Client: Which surface of the target, a PhnB-like domain-containing protein, does this nanobody cover?

Target: MASRVQAQRSLLVQIATDDQEETDRYWNANVGNGGQESAYGWCKDKWGISWQITPRVLTEAMAAGGDEAKRAFEAMMTMKKIDVAAIEAARRG

Starting nanobody: ELQLVESGGGLVQAGGSLTVSCAASGFISDVLFMGWSRQAPGKERELVAGILTDYETVYADTVKGRFTISRDNAKNTLYLQMNSLKPEDTAMYYCARSLEYPKEGVWVFYWGQGTQVTVSG

Modelled complex:
Amino acid sequence: MASRVQAQRSLLVQIATDDQEETDRYWNANVGNGGQESAYGWCKDKWGISWQITPRVLTEAMAAGGDEAKRAFEAMMTMKKIDVAAIEAARRG
Amino acid sequence: ELQLVESGGGLVQAGGSLTVSCAASGFISDVLFMGWSRQAPGKERELVAGILTDYETVYADTVKGRFTISRDNAKNTLYLQMNSLKPEDTAMYYCARSLEYPKEGVWVFYWGQGTQVTVSG
């Protein structure tokens, strides 16, 4: 039972980024090099490995809770690659 | 070890209602997100509803007003009440949870096996 969830987890790479430039660098290294984009910061590389590329501003917004987290999450739900400025704007209201 | 088991899926006619549930076990502490995603054949998995820290709820625009997420903390169970179902809601529905990983500022999604919802119309 637990092995199915853990097996799914073992097939992905998770990257926290500090800004849009770093986010774009990882994103483009996958999507611009034979990979495939997806929603919410997810993409695949050319070998089919899934990557979650998550700017720290998004994680911080989620941890803040309340309306800030709600606005940031709803903004993220409209994105593929995460737009740091849009997340920062959503946090402020 | 975190285990997520979805149940409650089935066949329902358009306009109908269905509730899916997700029982969690082996899990403890600091959850950033509890929610539901879905994946229709040939489509990417999409988040449809979630509960954030402090019980704030979020919904995809495609389900707002029709779906309601809730949780029962005593049973460690998450629910998704789906009303006014449409054929486009047909998908495998997955319970998802994320944990905060303080060292990297990254949160990790855990998924169950899913429960199939089929809306005929």
């Amino acid at each position: 039972m637990a092995s199915r969830v853990q097996a799914q987890r073992s097939l992905l790479v998770q990257i926290a980024t500090d800004d849009q430039e770093e986010t774009d660098r990882y994103w483009n290294a996958n999507v611009g090099n034979g990979g495939q984009e997806s929603a919410y910061g997810w993409c695949k590389d050319k070998w089919g490995i899934s990557w979650q590329i998550t700017p720290r501003v998004l994680t911080e917004a989620m941890a803040a809770g309340g309306d800030e987290a709600k606005r940031a999450f709803e903004a993220m739900m409209t994105m593929k690659k995460i737009d740091v400025a849009a997340i920062e704007a959503a946090r402020r209201g | 070890e975190l285990q997520l088991v979805e149940s409650g899926g089935g066949l329902v006619q358009a306009g109908g209602s269905l509730t899916v549930s997700c029982a969690a076990s082996g899990f403890i502490s600091d959850v950033l997100f509890m929610g539901w995603s879905r994946q229709a054949p040939g489509k990417e998995r999409e988040l449809v509803a979630g509960i954030l820290t402090d019980y704030e709820t979020v919904y995809a625009d495609t389900v707002k007003g029709r779906f309601t997420i809730s949780r029962d903390n005593a049973k460690n169970t998450l629910y998704l009440q789906m009303n006014s179902l449409k054929p486009e809601d047909t998908a495998m529905y997955y319970c998802a949870r994320s944990l905060e990983y303080p060292k990297e500022g990254v949160w990790v999604f855990y998924w169950g096996q899913g429960t199939q919802v089929t809306v005929s119309g």

Consultant: Its CDR1 and CDR2 loops lie against a largely helical patch around the target's K70, F73, E74 and M77. Its framework meets target Y40, and CDR3 reaches target R9, Q14 and W42. Numbering is sequential along each chain, not an antibody scheme. Every structure and outcome here is computed, not measured.

Client: In the first round, does the L32->R, F33->M, G105->P variant bind more tightly than the starting design?

Consultant: No, predicted binding is weaker. Binder F33 in CDR1 rests on target F73, while L32 and G105 only graze the target. Losing that pairing of aromatic rings may matter, but the variant has no reliable pose to show it.

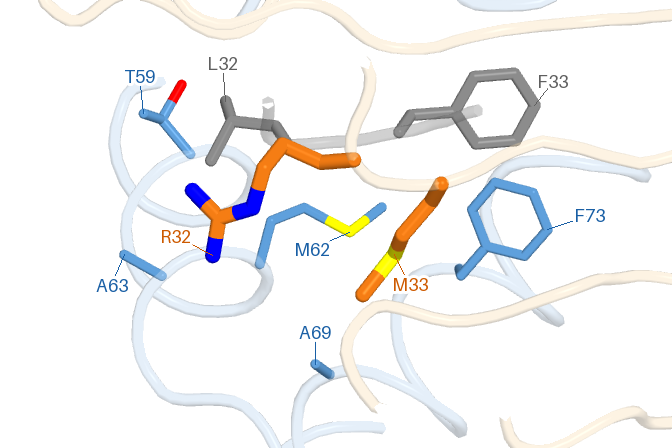
F33->M and L32->R near target M62, A69 and F73, with old side chains gray, new ones orange and target residues blue. Here and below, any dashes link polar atoms that lie close in one sampled model; the description keeps to bonds found in a majority of the models.

Client: Tell me whether V58->E, Y59->H, V106->I gains or loses affinity.

Consultant: It loses predicted affinity. Binder V58 in CDR2 nestles among target K70, F73, E74 and M77; Y59 brushes target M77 and V106 meets target Q14. The new contacts are uncertain, but glutamate would plausibly be uncomfortable between hydrophobic side chains and another acid.

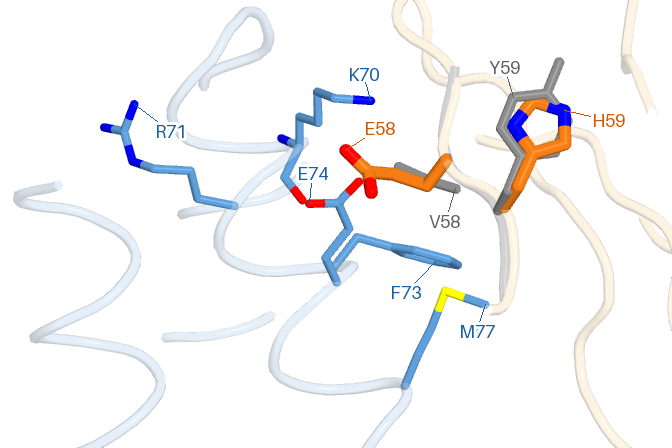
V58->E and Y59->H overlaid on the earlier pose, by target K70, F73, E74 and M77.

Client: Is binding diminished with L52->E and F109->I?

Consultant: Yes, the prediction is diminished binding. Binder L52 in CDR2 sits against target M62, A69 and F73, and F109 against target W42. No convincing pose emerges, perhaps because burying a charge in that oily patch is costly.

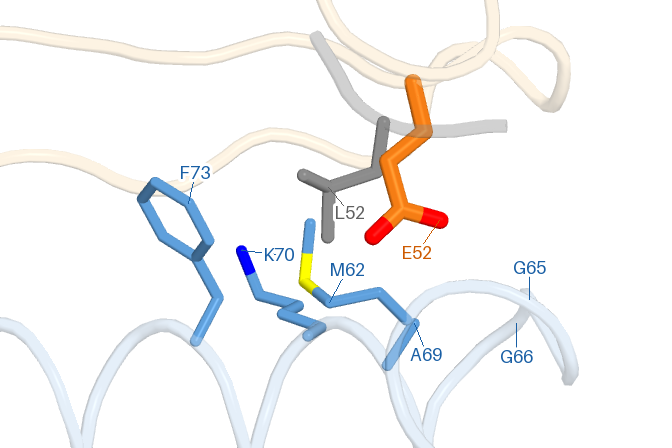
L52->E overlaid on the earlier pose, by target M62, A69 and F73.

Client: Where does L52->I, Y59->D, Y101->F stand relative to the running best?

Consultant: Behind it in predicted binding, with no dependable pose. Binder Y101 has no steady contact to lose. Isoleucine keeps position 52 hydrophobic but branches closer to the backbone, so shape may matter, as may the new charge near target M77.

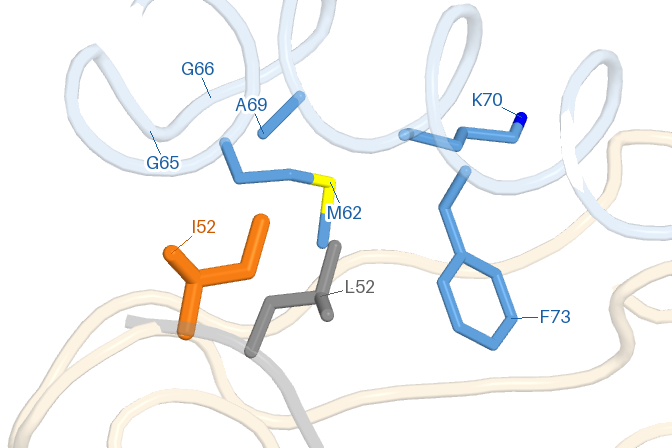
L52->I beside target M62, A69 and F73.

Client: Characterise the effect of F33->H, L52->K and Y101->D.

Consultant: Unfavourable: modelled binding suffers. Binder F33 and L52 both lean on target F73, and polar replacements probably cover that ring poorly, though the variant cannot be placed reliably.

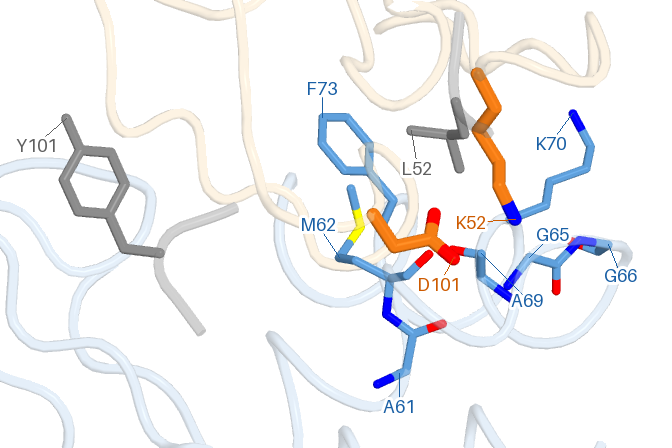
L52->K and Y101->D overlaid on the earlier pose, by target M62, A69 and F73.

Client: Would Y59->F, W107->F and F109->E help or hurt?

Consultant: They are predicted to help, making this the running best. The pose shifts. Binder position 59 goes from brushing target M77 to a backbone hydrogen bond with target E74. In CDR3, the smaller ring at 107 settles on target L12 and W42, where tryptophan made only glancing contacts, and position 109 leaves W42 to skim target Q8 and R9. Binder L47 also gains target F73 and M77, and Y101 gains target M62. Better hydrophobic coverage may explain the gain, but no single change can be credited.

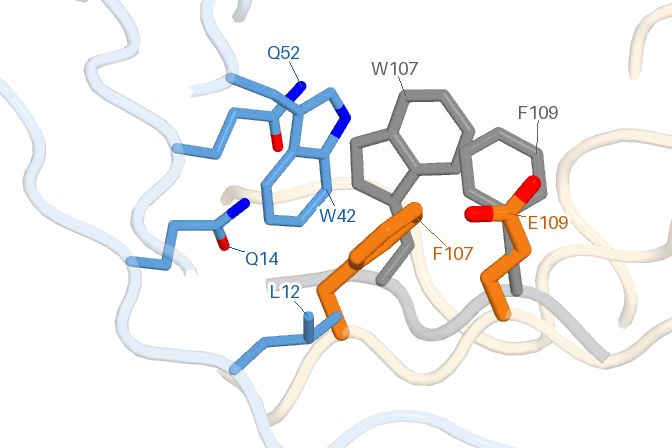
W107->F and F109->E by target L12, Q14, W42 and Q52, with the old binder overlaid on the new pose.

Client: Does adding D54->W and F59->T tighten binding?

Consultant: No, predicted binding is far weaker. Binder D54 touches target G65 and hydrogen-bonds to the backbone of target G66, while F59 bonds to target E74. With no trustworthy new pose, I can only infer that bulky tryptophan may suit that glycine loop poorly.

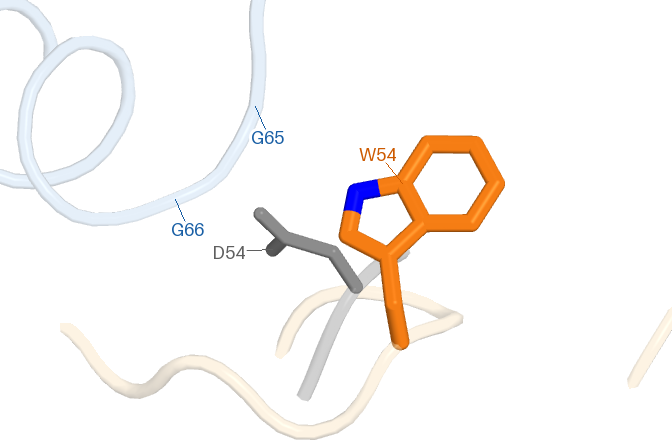
D54->W overlaid on the earlier pose, by target G65 and G66.

Client: Does V58->T with Y101->R gain or lose affinity?

Consultant: It loses a great deal of predicted affinity, and its placement is unresolved. Threonine resembles valine in shape but would bring a hydroxyl near target F73 and M77. Arginine replaces a ring resting on target M62. Either could disturb hydrophobic contact.

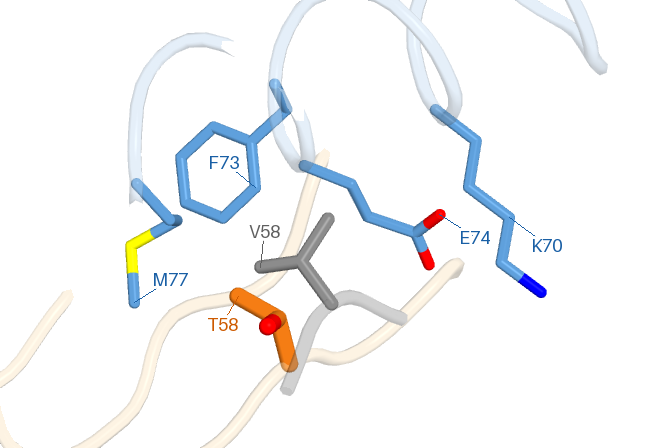
V58->T among target K70, F73, E74 and M77.

Client: Is binding diminished by F33->V, T57->R and P102->Q?

Consultant: Yes, sharply, in the prediction. Binder F33 meets target F73, the T57 backbone bonds to target K70, and P102 grazes target T59. No clear pose results. Valine may be too short, arginine may repel the lysine, or losing proline may loosen CDR3.

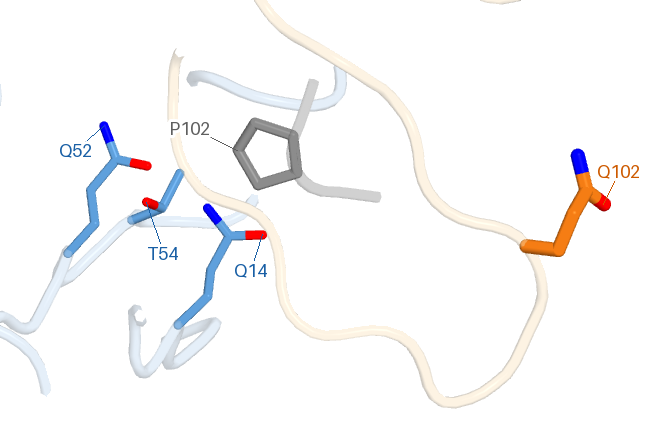
P102->Q overlaid on the earlier pose, by target Q14, Q52 and T54.

Client: Where does F33->Y with V108->P stand against the running best?

Consultant: Ahead in predicted binding, so both carry forward. Tyrosine keeps the aromatic contact with target F73, while proline gives up valine's contact with target R9. The contacts don't explain the gain, although proline might stiffen CDR3 usefully.

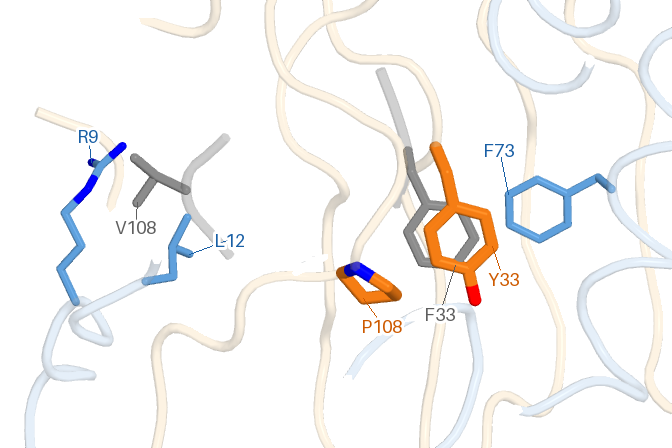
F33->Y and V108->P with target R9, L12 and F73.

Client: What is the effect of Y55->G and F107->H?

Consultant: Favourable: computed binding improves, and this becomes the running best. Binder position 55 has no steady contact before or after. Histidine gives up phenylalanine's contact with target Q52, the pose shifts, and binder L52 loses target M62. Those losses don't account for an improvement; glycine may let CDR2 turn more easily.

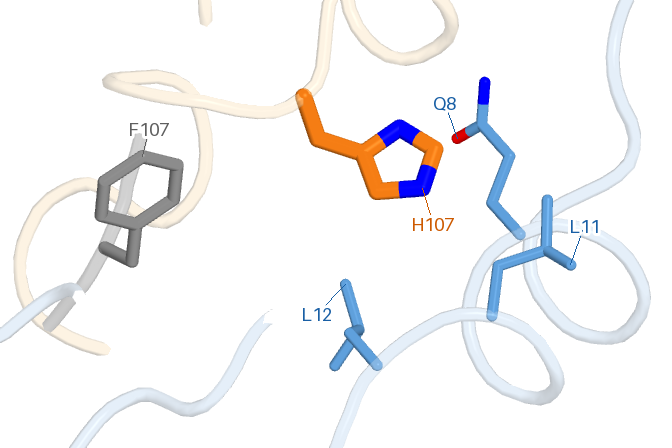
F107->H by target Q8, L11 and L12, with the old binder overlaid on the new pose.

Client: Would S98->F, E100->L and H107->F help or hurt?

Consultant: They are predicted to hurt badly. Of these CDR3 residues, only E100 even skims the target, at Q14. The variant has no credible pose; three more hydrophobic side chains might reshape the loop.

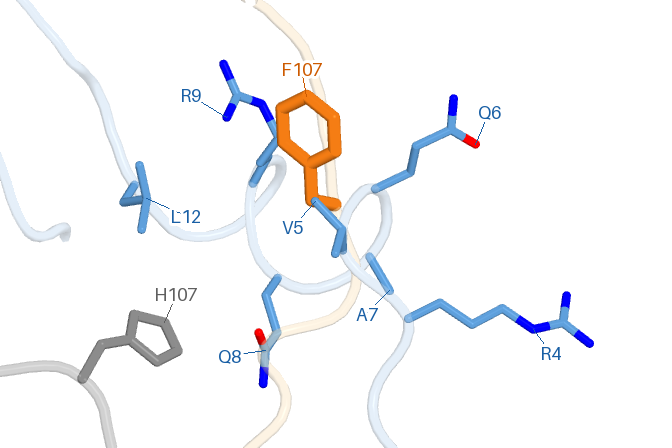
H107->F overlaid on the earlier pose, by target Q8, R9 and L12.

Client: Does the variant with just E100->L and H107->F bind more tightly than the running best?

Consultant: No, predicted binding is again far weaker, with no settled pose. The loss therefore doesn't require S98->F, but binder E100's faint contact with target Q14 hardly explains it.

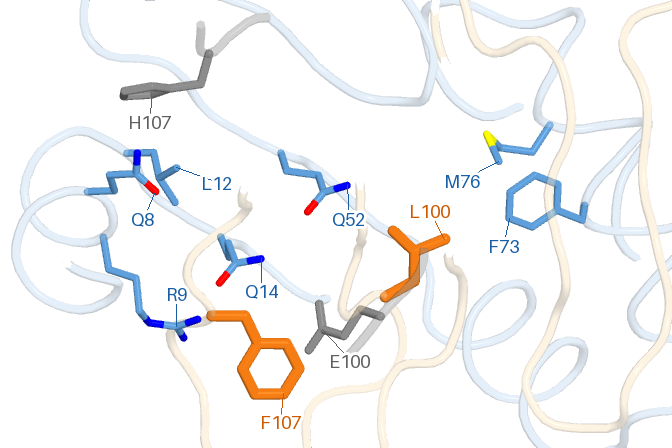
H107->F and E100->L overlaid on the earlier pose, by target L12, Q14, Q52 and F73.

Client: Does T53->P, E100->L, V106->T gain or lose affinity?

Consultant: It loses heavily in predicted affinity. Binder T53 in CDR2 has no lasting contact, while E100 and V106 only brush target Q14 and W42, respectively. The new arrangement is uncertain. E100->L is common to three large losses, so the glutamate may help maintain CDR3's shape, though it is not changed on its own.

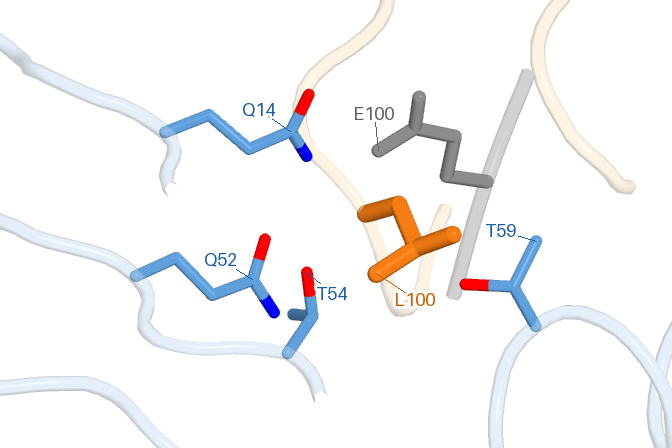
E100->L near target Q14, Q52, T54 and T59.

Client: Is binding diminished by L32->Y with H107->F?

Consultant: No, predicted binding is about the same, and the running best stays. Neither position has a steady contact beforehand. Now binder Y32 and L52 meet target M62, and F107 lies against target L12, Q14, W42 and Q52, so added contact need not improve a design. This also points to E100->L rather than H107->F in the rounds that combine them, unless Y32 is compensating here.

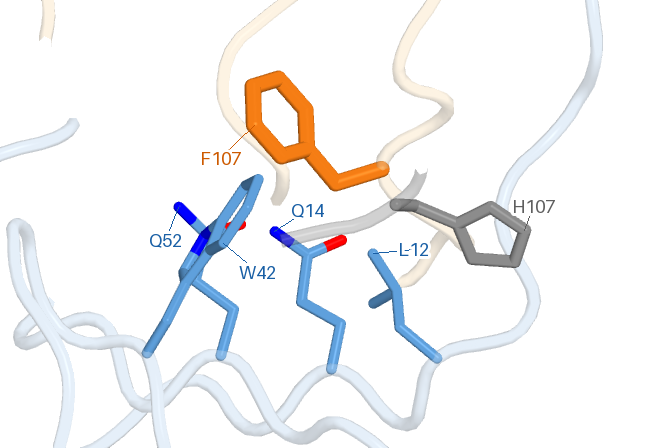
H107->F by target L12, Q14, W42 and Q52, with the old binder overlaid on the new pose.

Client: Where does Y33->S with E56->A stand relative to the running best?

Consultant: Far behind in modelled binding. Binder Y33 covers target F73, and E56 in CDR2 rests on target G66, close to the similarly charged D67. No firm pose is available. Alanine should ease that repulsion, but shortening both side chains probably sacrifices too much contact.

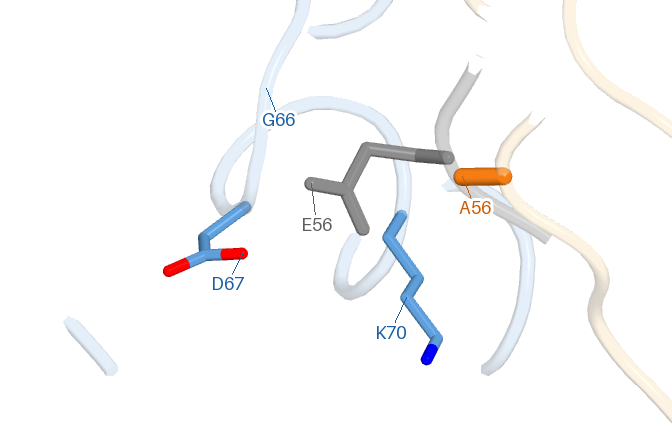
E56->A beside target G66, D67 and K70.

Client: Characterise the effect of F59->Y, S98->F and H107->F.

Consultant: Strongly unfavourable for predicted binding. The pose shifts and CDR3 engages: binder positions 98 and 107, previously free, now meet the target, F98 at Y40 and M76, and F107 at Q14 and the backbone of L12. Binder E104 gains a salt bridge with target R56, G105 a backbone bond with target Q14, and V106 contact with target L11. However, binder positions 57 and 59 lose their hydrogen bonds to target K70 and E74, and framework K64 loses its salt bridge with E74. That grip on the helix seems worth more than the new contacts.

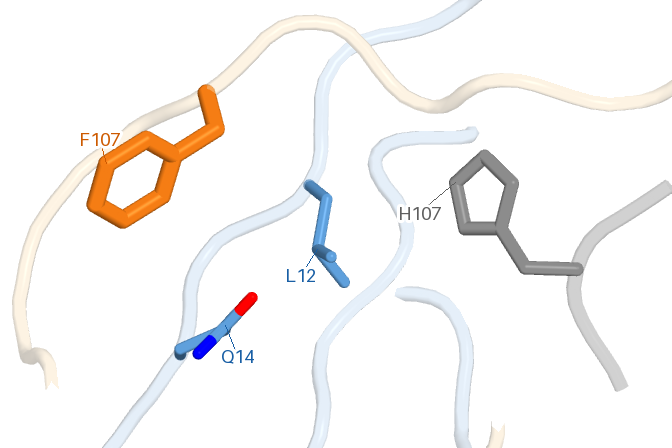
H107->F by target L12 and Q14, with the old binder overlaid on the new pose.

Client: Would V106->T with H107->F help or hurt?

Consultant: It is expected to hurt. In a shifted pose, threonine loses valine's light touch on target W42, while phenylalanine reaches target W42 and M76, where histidine has no steady partner. The contacts offer no clear reason for the loss.

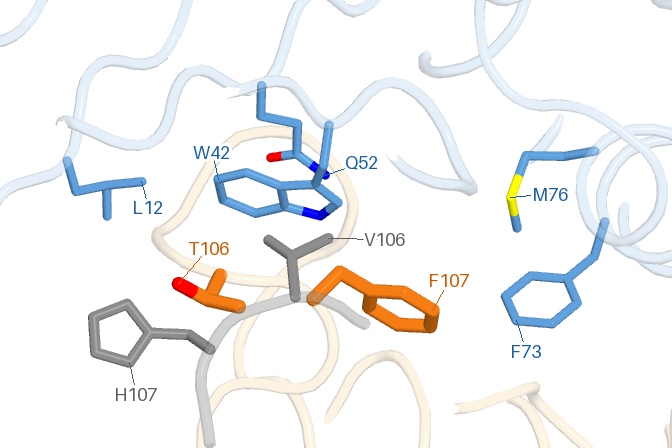
H107->F and V106->T by target L12, W42 and M76, with the old binder overlaid on the new pose.

Client: Does the F59->Y, Y101->N, V106->T variant bind more tightly than the running best?

Consultant: No, computed binding is far weaker. The pose moves, and binder position 101 trades a glancing contact with target F73 for a hydrogen bond to target S38 and contact with W42, which position 106 leaves. Binder L99 gains target Y40, F73 and M76. But position 59 loses its bond to target E74 and merely brushes M77, binder L47 leaves target Y40, and V58 leaves target K70. Again, CDR3 appears to gain at the expense of more valuable contacts.

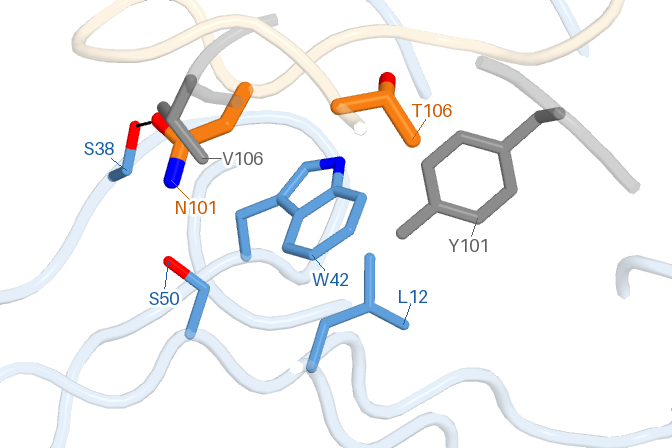
Y101->N and V106->T by target L12, S38, W42 and S50, with the old binder overlaid on the new pose.

Client: Which design is best overall?

Consultant: The one carrying F33->Y, Y55->G, Y59->F, W107->H, V108->P and F109->E. Its predicted binding is far better than the starting design's, and its interface is modelled with moderate confidence.

Final nanobody: ELQLVESGGGLVQAGGSLTVSCAASGFISDVLYMGWSRQAPGKERELVAGILTDGETVFADTVKGRFTISRDNAKNTLYLQMNSLKPEDTAMYYCARSLEYPKEGVHPEYWGQGTQVTVSG

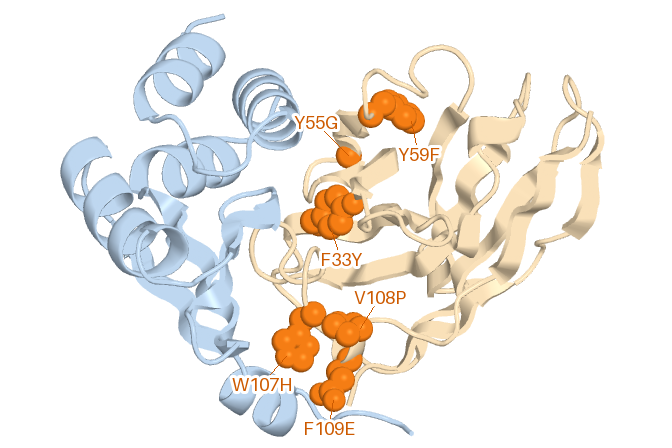
The final complex, with the target pale blue, the binder pale orange and side chains that differ from the start as orange spheres.

Client: What does this target want from a binder?

Consultant: The predictions favour hydrophobic cover for target F73: an aromatic ring at binder position 33, leucines at 47 and 52, and valine at 58. Polar contacts surround that core. Binder D54 bonds to the backbone of target G66, the backbones of binder L47, T57 and F59 bond to target Y40, K70 and E74, respectively, and binder K64 forms a salt bridge with E74. The favoured design also has glycine at 55 and proline at 108, perhaps for loop shape.

The predictions argue against charges at binder positions 52 and 58, small side chains at 33, bulk at 54 and leucine at 100, though these changes all come in combination, so each lesson is an inference. They favour keeping CDR2 and the framework seated on the helix over gaining CDR3 contacts at its expense.